# Side-chain edits in a minibinder against a bacterial DUF6948 domain-containing protein

The target was a bacterial DUF6948 domain-containing protein, or possibly one domain of it: MTTQQQENQQGRPVLVTTAHRGVFFGYANATDGETITLTRARLCVYWSPKLRGFMGLAAHGPDADCRIGPAADITLRAITSVVEVAAEAVARFEAAPWR

The starting design was an 88-residue minibinder: GVYDPPERYGRNPDIDLLARRIEEAVRNQRALALEVEVKDPHEFYDKLEEELRKKLSPEEMRRLGMTLELEEAPEGYLRVEIRIRQFQ

The site consisted mainly of target loops and strands, including A19 to F24, L43 to K50, A64 to R67, and R99. In the starting design, binder helix 2 lay against target Y46 and R67, strand 2 ran from target R21 past V45 to P49, and strand 3 reached target H20 and R21. Each design was compared with the reference, the best design up to that point. All structures and outcomes were computed from models of the interface, not measured.

## 1. L70Y

The edit L70Y enlarged a strand 2 leucine that rested against target Y46 and P49. It was predicted to be very harmful, and the starting design remained the reference. The variant could not be placed reliably on the target, possibly because tyrosine fitted this space less well than leucine.

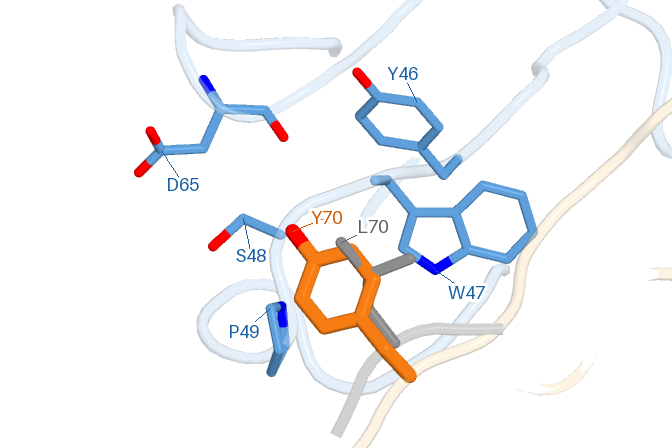
L70Y beside target Y46, W47, P49 and D65, with the old side chain in gray, the new one in orange and target residues in blue. Each close-up shows one of several predicted models, with close polar atoms joined by dashes; the text goes by what most predictions agree on, which may be fewer bonds.

## 2. E49Y

Binder E49, in helix 2, had no consistent target contact before it was changed to tyrosine. The edit was predicted to be harmful and was dropped. No dependable binding pose emerged, and the starting contacts did not explain the loss.

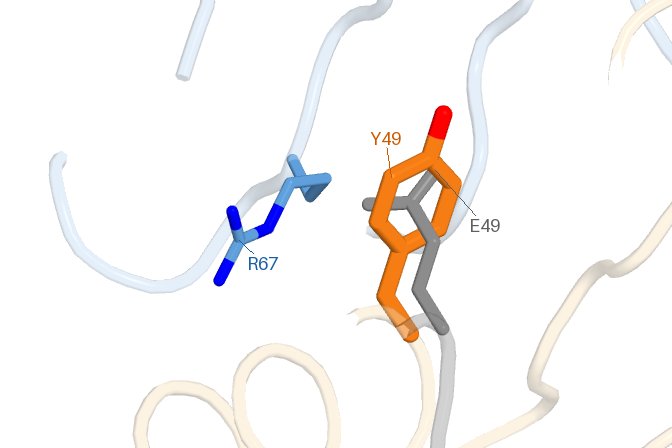
E49Y beside target R67.

## 3. T67V/L70V

This design placed two valines in strand 2. Binder T67 had only grazed target H20, R21, G22 and V45, while L70 lay against target Y46 and P49. The pair was predicted to be strongly harmful and was not kept. The binding pose became uncertain, and the loss could not be assigned to either edit.

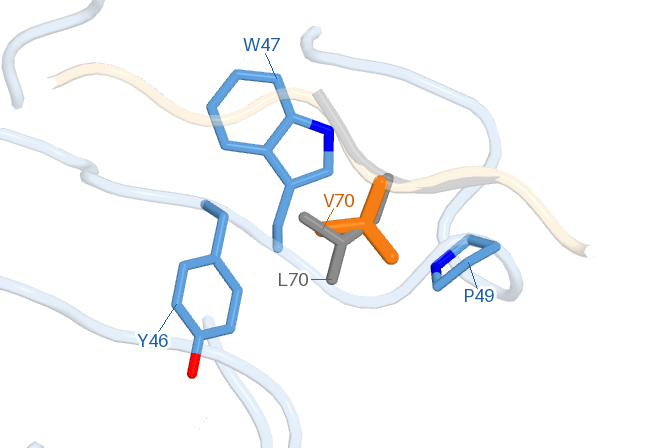
L70V with target Y46, W47 and P49.

## 4. H42Q/L68M

H42Q/L68M changed two binder residues that contacted target Y46. In helix 2, H42 hydrogen-bonded to that tyrosine and the target A64 backbone, and touched target D65 and R99. In strand 2, L68 shared a backbone hydrogen bond with target V45. Predicted to be very harmful, the edits were discarded. No reliable complex formed in the model, and either edit may have disturbed the fit around target Y46.

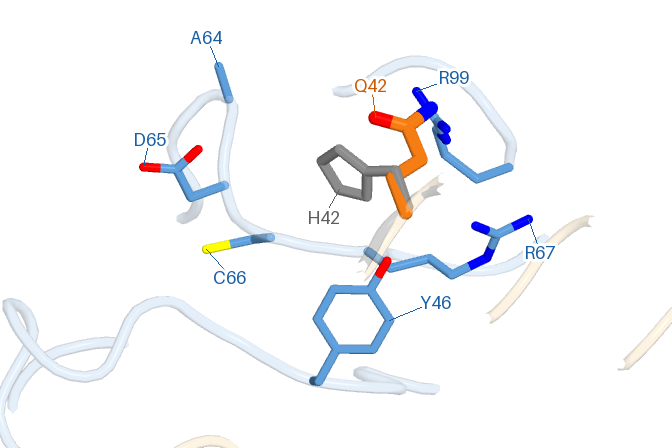
H42Q, laid onto the earlier design's pose, near target Y46, A64, D65, R67 and R99.

## 5. R83Y

R83Y replaced a strand 3 arginine that lay against target R21, where two positive charges came close together. The edit was predicted to be very helpful, and this design became the reference.

Binder Y83 still contacted target R21, so it probably relieved repulsion while offering the arginine an aromatic surface. Elsewhere, binder Y3 gained packing and a hydrogen bond with target H20, the latter to its backbone, and binder T67 reached target L43. Packing was lost between binder H42 and target R99, and between binder L78 and target P49.

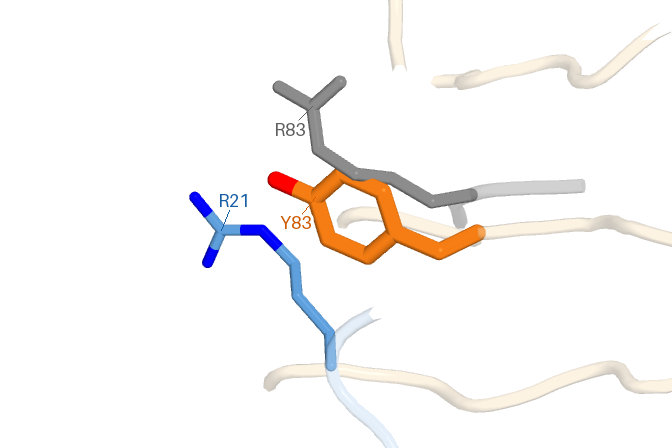
R83Y next to target R21.

## 6. H42N

Asparagine replaced binder H42, which lay against target Y46 and D65 and hydrogen-bonded to Y46 and the A64 backbone. The predicted effect was strongly harmful, so histidine stayed.

Binder N42 hydrogen-bonded to target R67 and R99 and, through its backbone, to Y46, but lacked the histidine's packing and its bond to A64. Binder Y45 and E72 also lost their respective contacts with target Y46 and P49, although binder F87 reached target I74. New polar contacts apparently could not replace the fit of the ring.

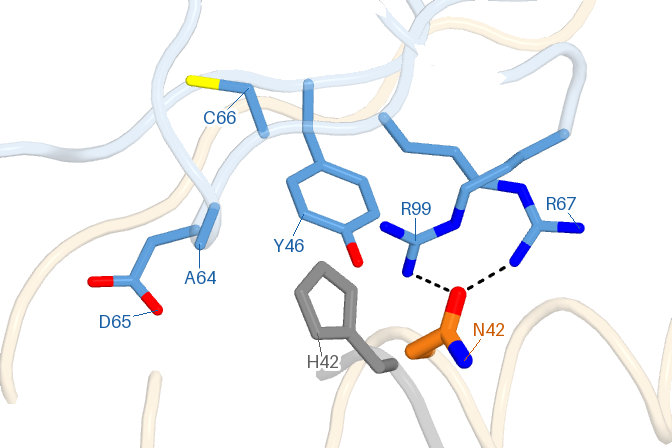
H42N among target Y46, A64, D65, R67 and R99.

## 7. D46M/M66V

D46M/M66V altered a helix 2 aspartate that formed salt bridges with target R67 and R99, and a strand 2 methionine that brushed target L43 and V45. The combination was predicted to be very harmful and was set aside. Its pose was unresolved. Removing the partner of two arginines was a plausible cause, although D46M was not tested alone.

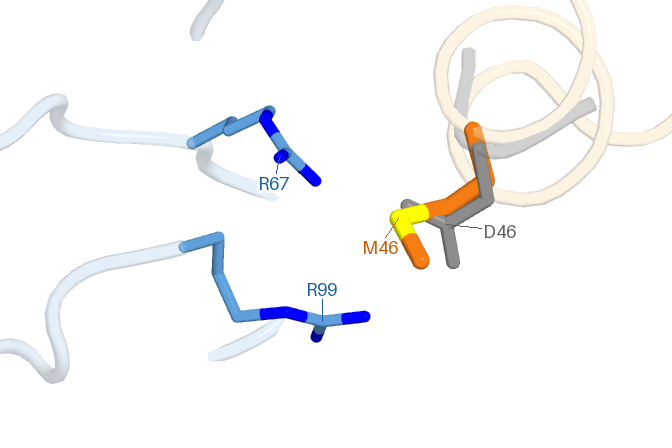
D46M near target R67 and R99.

## 8. E72I

In strand 2, binder E72 touched target P49 and was exchanged for isoleucine. The edit was predicted to be harmless but offered no gain, leaving the reference unchanged. Isoleucine kept the proline contact, and binder H42 gained a hydrogen bond to target R99. The contact with proline seemed not to require a charge.

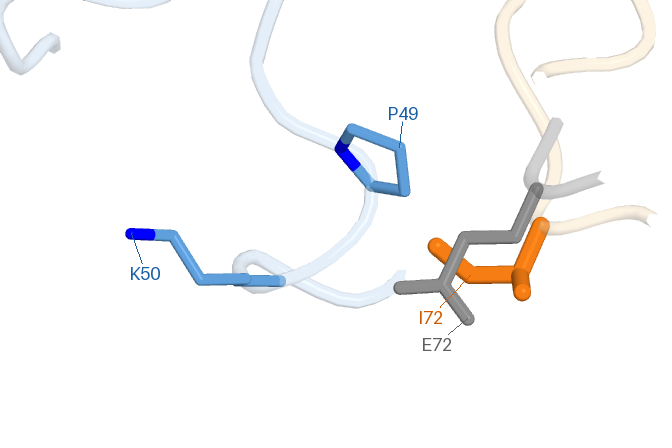
E72I alongside target P49 and K50.

## 9. F87H

F87H put a more polar ring at a binder loop position that contacted target F24. Its predicted effect was neutral, and it was not adopted. Binder H87 made no persistent target contact, suggesting that the original aromatic contact contributed little.

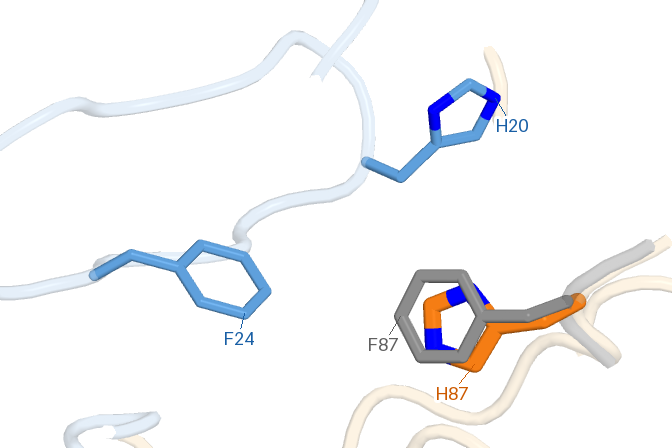
F87H with target H20 and F24.

## 10. L68E

Glutamate replaced binder L68, which lay against target Y46 and paired with the backbone of target V45. This was predicted to be highly harmful, and leucine was retained. The model gave no trustworthy pose. Glutamate can make the same backbone bond, so the likelier problem was losing leucine's nonpolar fit against the tyrosine.

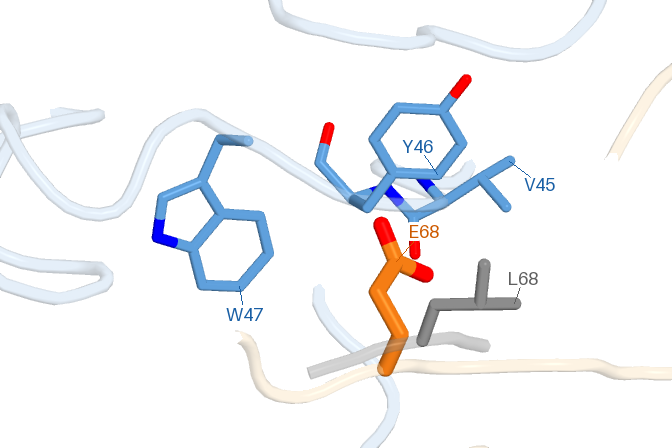
L68E, superimposed on the earlier design's pose, beside target V45, Y46 and W47.

## 11. Y45L/L68F

Y45L/L68F removed a ring from helix 2 and added one to strand 2. Binder Y45 had contacted target V45, Y46 and R67, and binder L68 had engaged target V45 and Y46. The exchange was predicted to be very harmful and was dropped. With no reliable pose, the cause was unclear, but either edit could have spoiled the packing around target Y46.

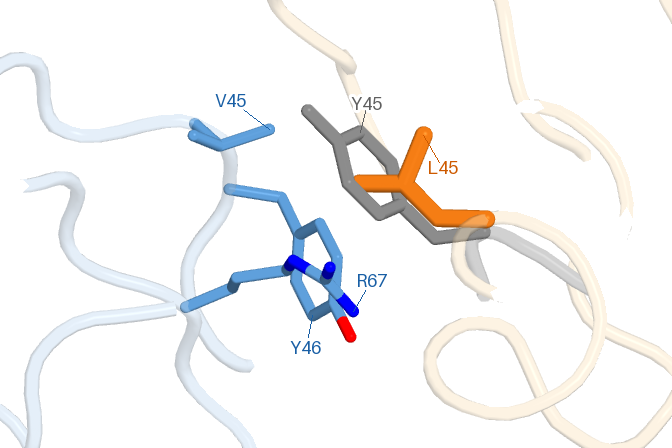
Y45L near target V45, Y46 and R67.

## 12. L70V/I84V

L70V/I84V shortened two binder side chains. L70 touched target Y46 and P49, whereas I84, in strand 3, had no regular target contact. The pair was predicted to be harmful and was not carried forward. Binder V70 kept the same partners and V84 gained none. Looser packing, at the interface or within the binder, was possible, but the contacts did not show a cause.

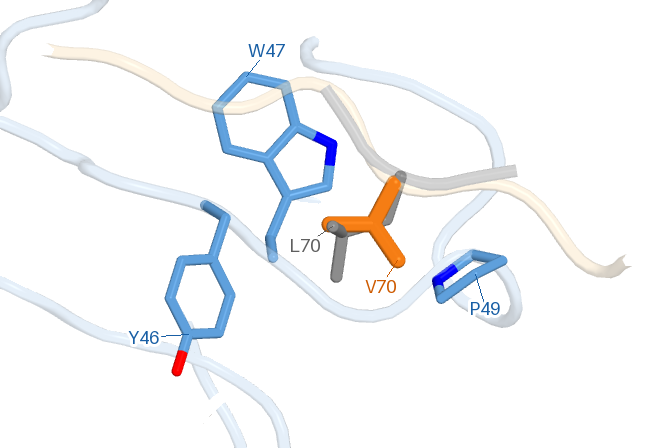
L70V beside target Y46, W47 and P49.

## 13. A31N/P41I

A31N/P41I changed a binder loop alanine with no stable target contact and a helix 2 proline resting on target Y46. Together the edits were predicted to be helpful, and both joined R83Y in the reference.

Binder N31 lightly touched target H20, and binder I41 remained against target Y46. Isoleucine may have offered that ring a better nonpolar surface, although neither edit was tested separately.

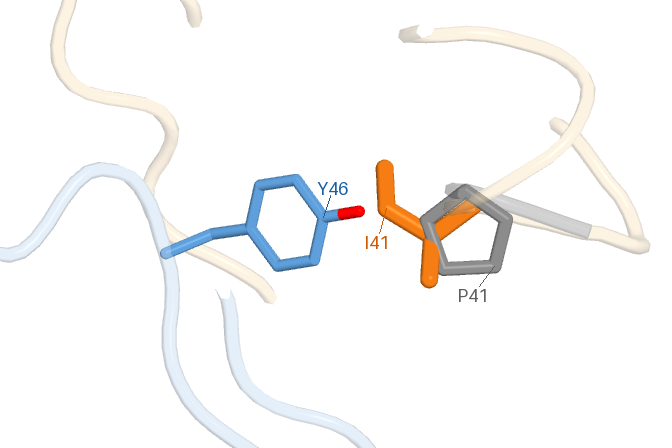
P41I against target Y46.

## 14. Y45L

Y45L was made alone, replacing the binder tyrosine that spanned target V45, Y46 and R67. The edit was predicted to be strongly harmful, and the reference stood. The binder could no longer be positioned with confidence. Leucine probably lacked the reach and flat face needed to cover both the nonpolar patch and the arginine.

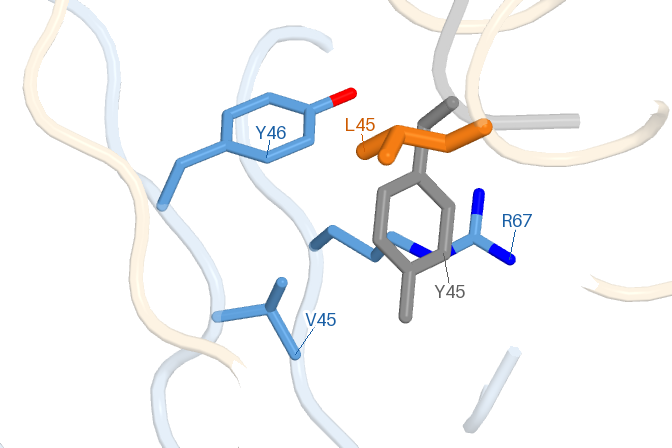
Y45L with target V45, Y46 and R67.

## 15. R63K/M66V

R63K/M66V edited a helix 3 arginine without lasting target contacts and the methionine that skimmed target L43 and V45. The pair was predicted to be harmless, with no advantage to carry forward. Both positions kept their marginal roles, while binder T67 gained contact with target W47. Tolerance of M66V here pointed to D46M as the likelier source of harm in design 7.

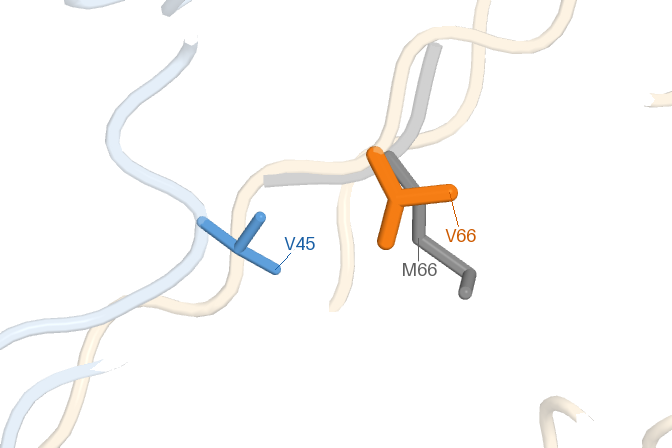
M66V close to target V45.

## 16. L70Y

L70Y was repeated on the current reference, where the leucine still touched target Y46 and P49. It was predicted to be harmful, though less so than in design 1, and was not kept.

Binder Y70 retained both contacts, reached target W47 and hydrogen-bonded to the target D65 backbone. However, binder H42 lost its bond to target A64, and binder E72 lost contact with target P49. The larger ring appeared to gain contacts at its neighbors' expense.

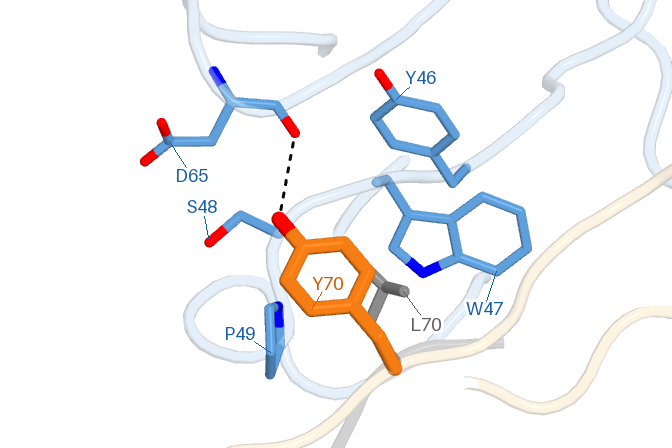
L70Y among target Y46, W47, P49 and D65.

## 17. R85W

Tryptophan replaced binder R85, a strand 3 residue lying against target H20. The edit was predicted to be helpful and entered the reference. Binder W85 contacted target G22 and L43 as well as H20, and binder T67 met target W47. The broad indole probably covered this patch more fully, and removing another positive charge near target R21 may also have helped.

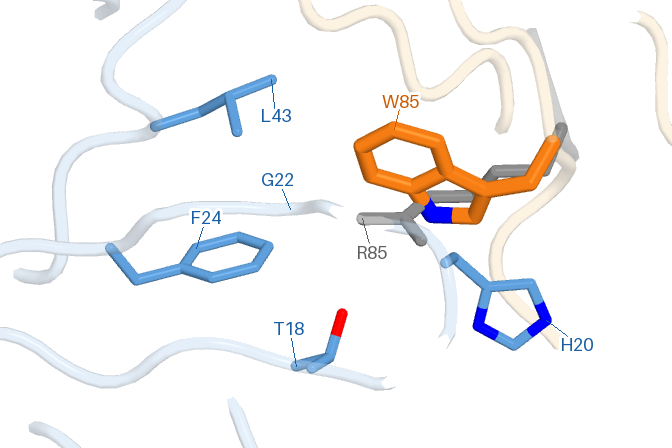
R85W with target T18, H20, G22, F24 and L43.

## 18. N31T/E71V

N31T/E71V changed two peripheral binder residues: loop residue N31 grazed target H20, and strand 2 residue E71 grazed target P49. The prediction was essentially unchanged, and neither edit was adopted. The new side chains made the same faint contacts, consistent with a minor role for both positions.

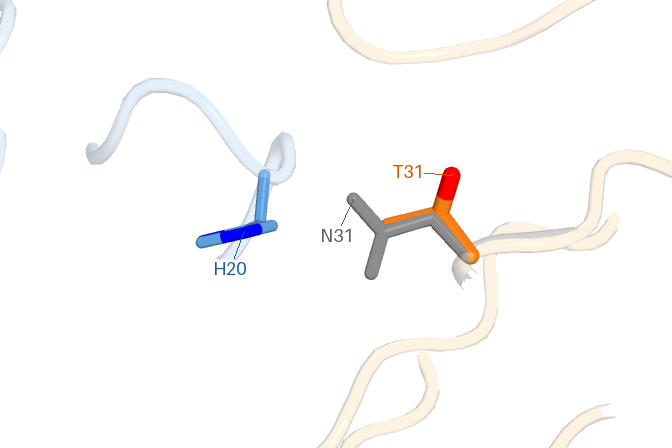
N31T near target H20.

## 19. E69L

E69L removed a strand 2 glutamate that formed a salt bridge with target R21. It was predicted to be harmless but did not displace the reference. Binder L69 lay against target W47 instead. Binder L78 and W85 gained contacts with target P49 and R21, respectively, while binder Y3 lost its contact with target R21. The added packing may have offset the missing salt bridge.

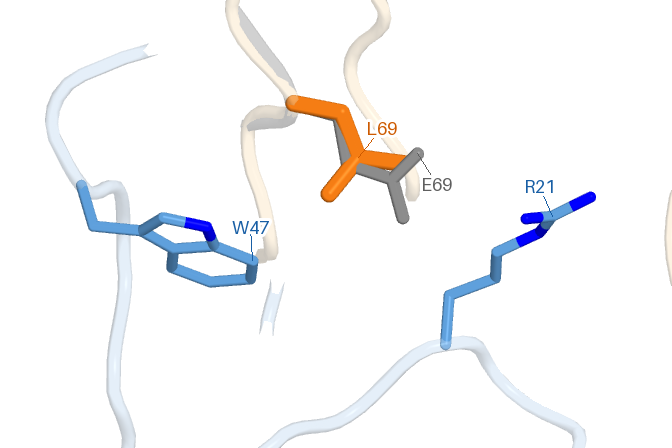
E69L beside target R21 and W47.

## The final design and the target's preferences

The best design overall was design 17, carrying A31N/P41I/R83Y/R85W: GVYDPPERYGRNPDIDLLARRIEEAVRNQRNLALEVEVKDIHEFYDKLEEELRKKLSPEEMRRLGMTLELEEAPEGYLRVEIYIWQFQ

Together, these edits were predicted to be very helpful relative to the start, and the interface was modelled with confidence.

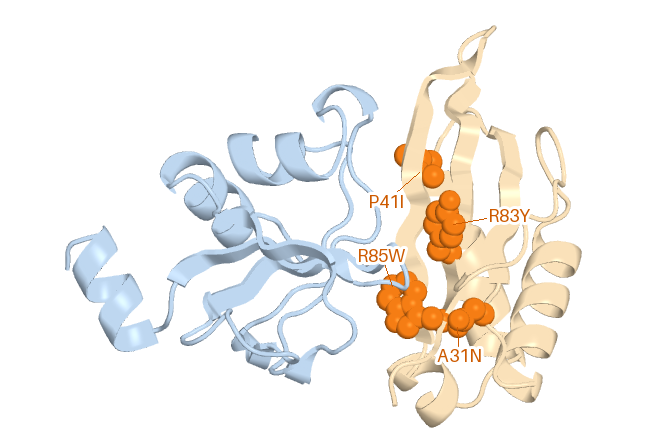
The final complex, with the target in pale blue, the binder in pale orange and side chains that differ from the start as orange spheres.

The predictions favored a close fit around target Y46, supplied by binder I41, H42, Y45, L68 and L70. Among the residues tried, histidine was preferred at 42, tyrosine at 45 and leucine at 68 and 70, with the L68 backbone bonded to target V45. Isoleucine at 41 was favored in combination with A31N. Next to this cluster, acidic binder D46 and E49 formed salt bridges with target R67 in the final model, and designs replacing either fared worse.

Near target H20 and R21, the predictions favored uncharged aromatic side chains, with tyrosine at binder position 83 and tryptophan at 85. Binder positions 31, 63, 66, 69, 71, 72 and 87 tolerated substitution. The features to avoid were positive charge facing target R21, loss of the rings at binder 42 and 45, an acidic residue at 68, a bulky ring at 70 and, less certainly, removal of the acids facing target R67.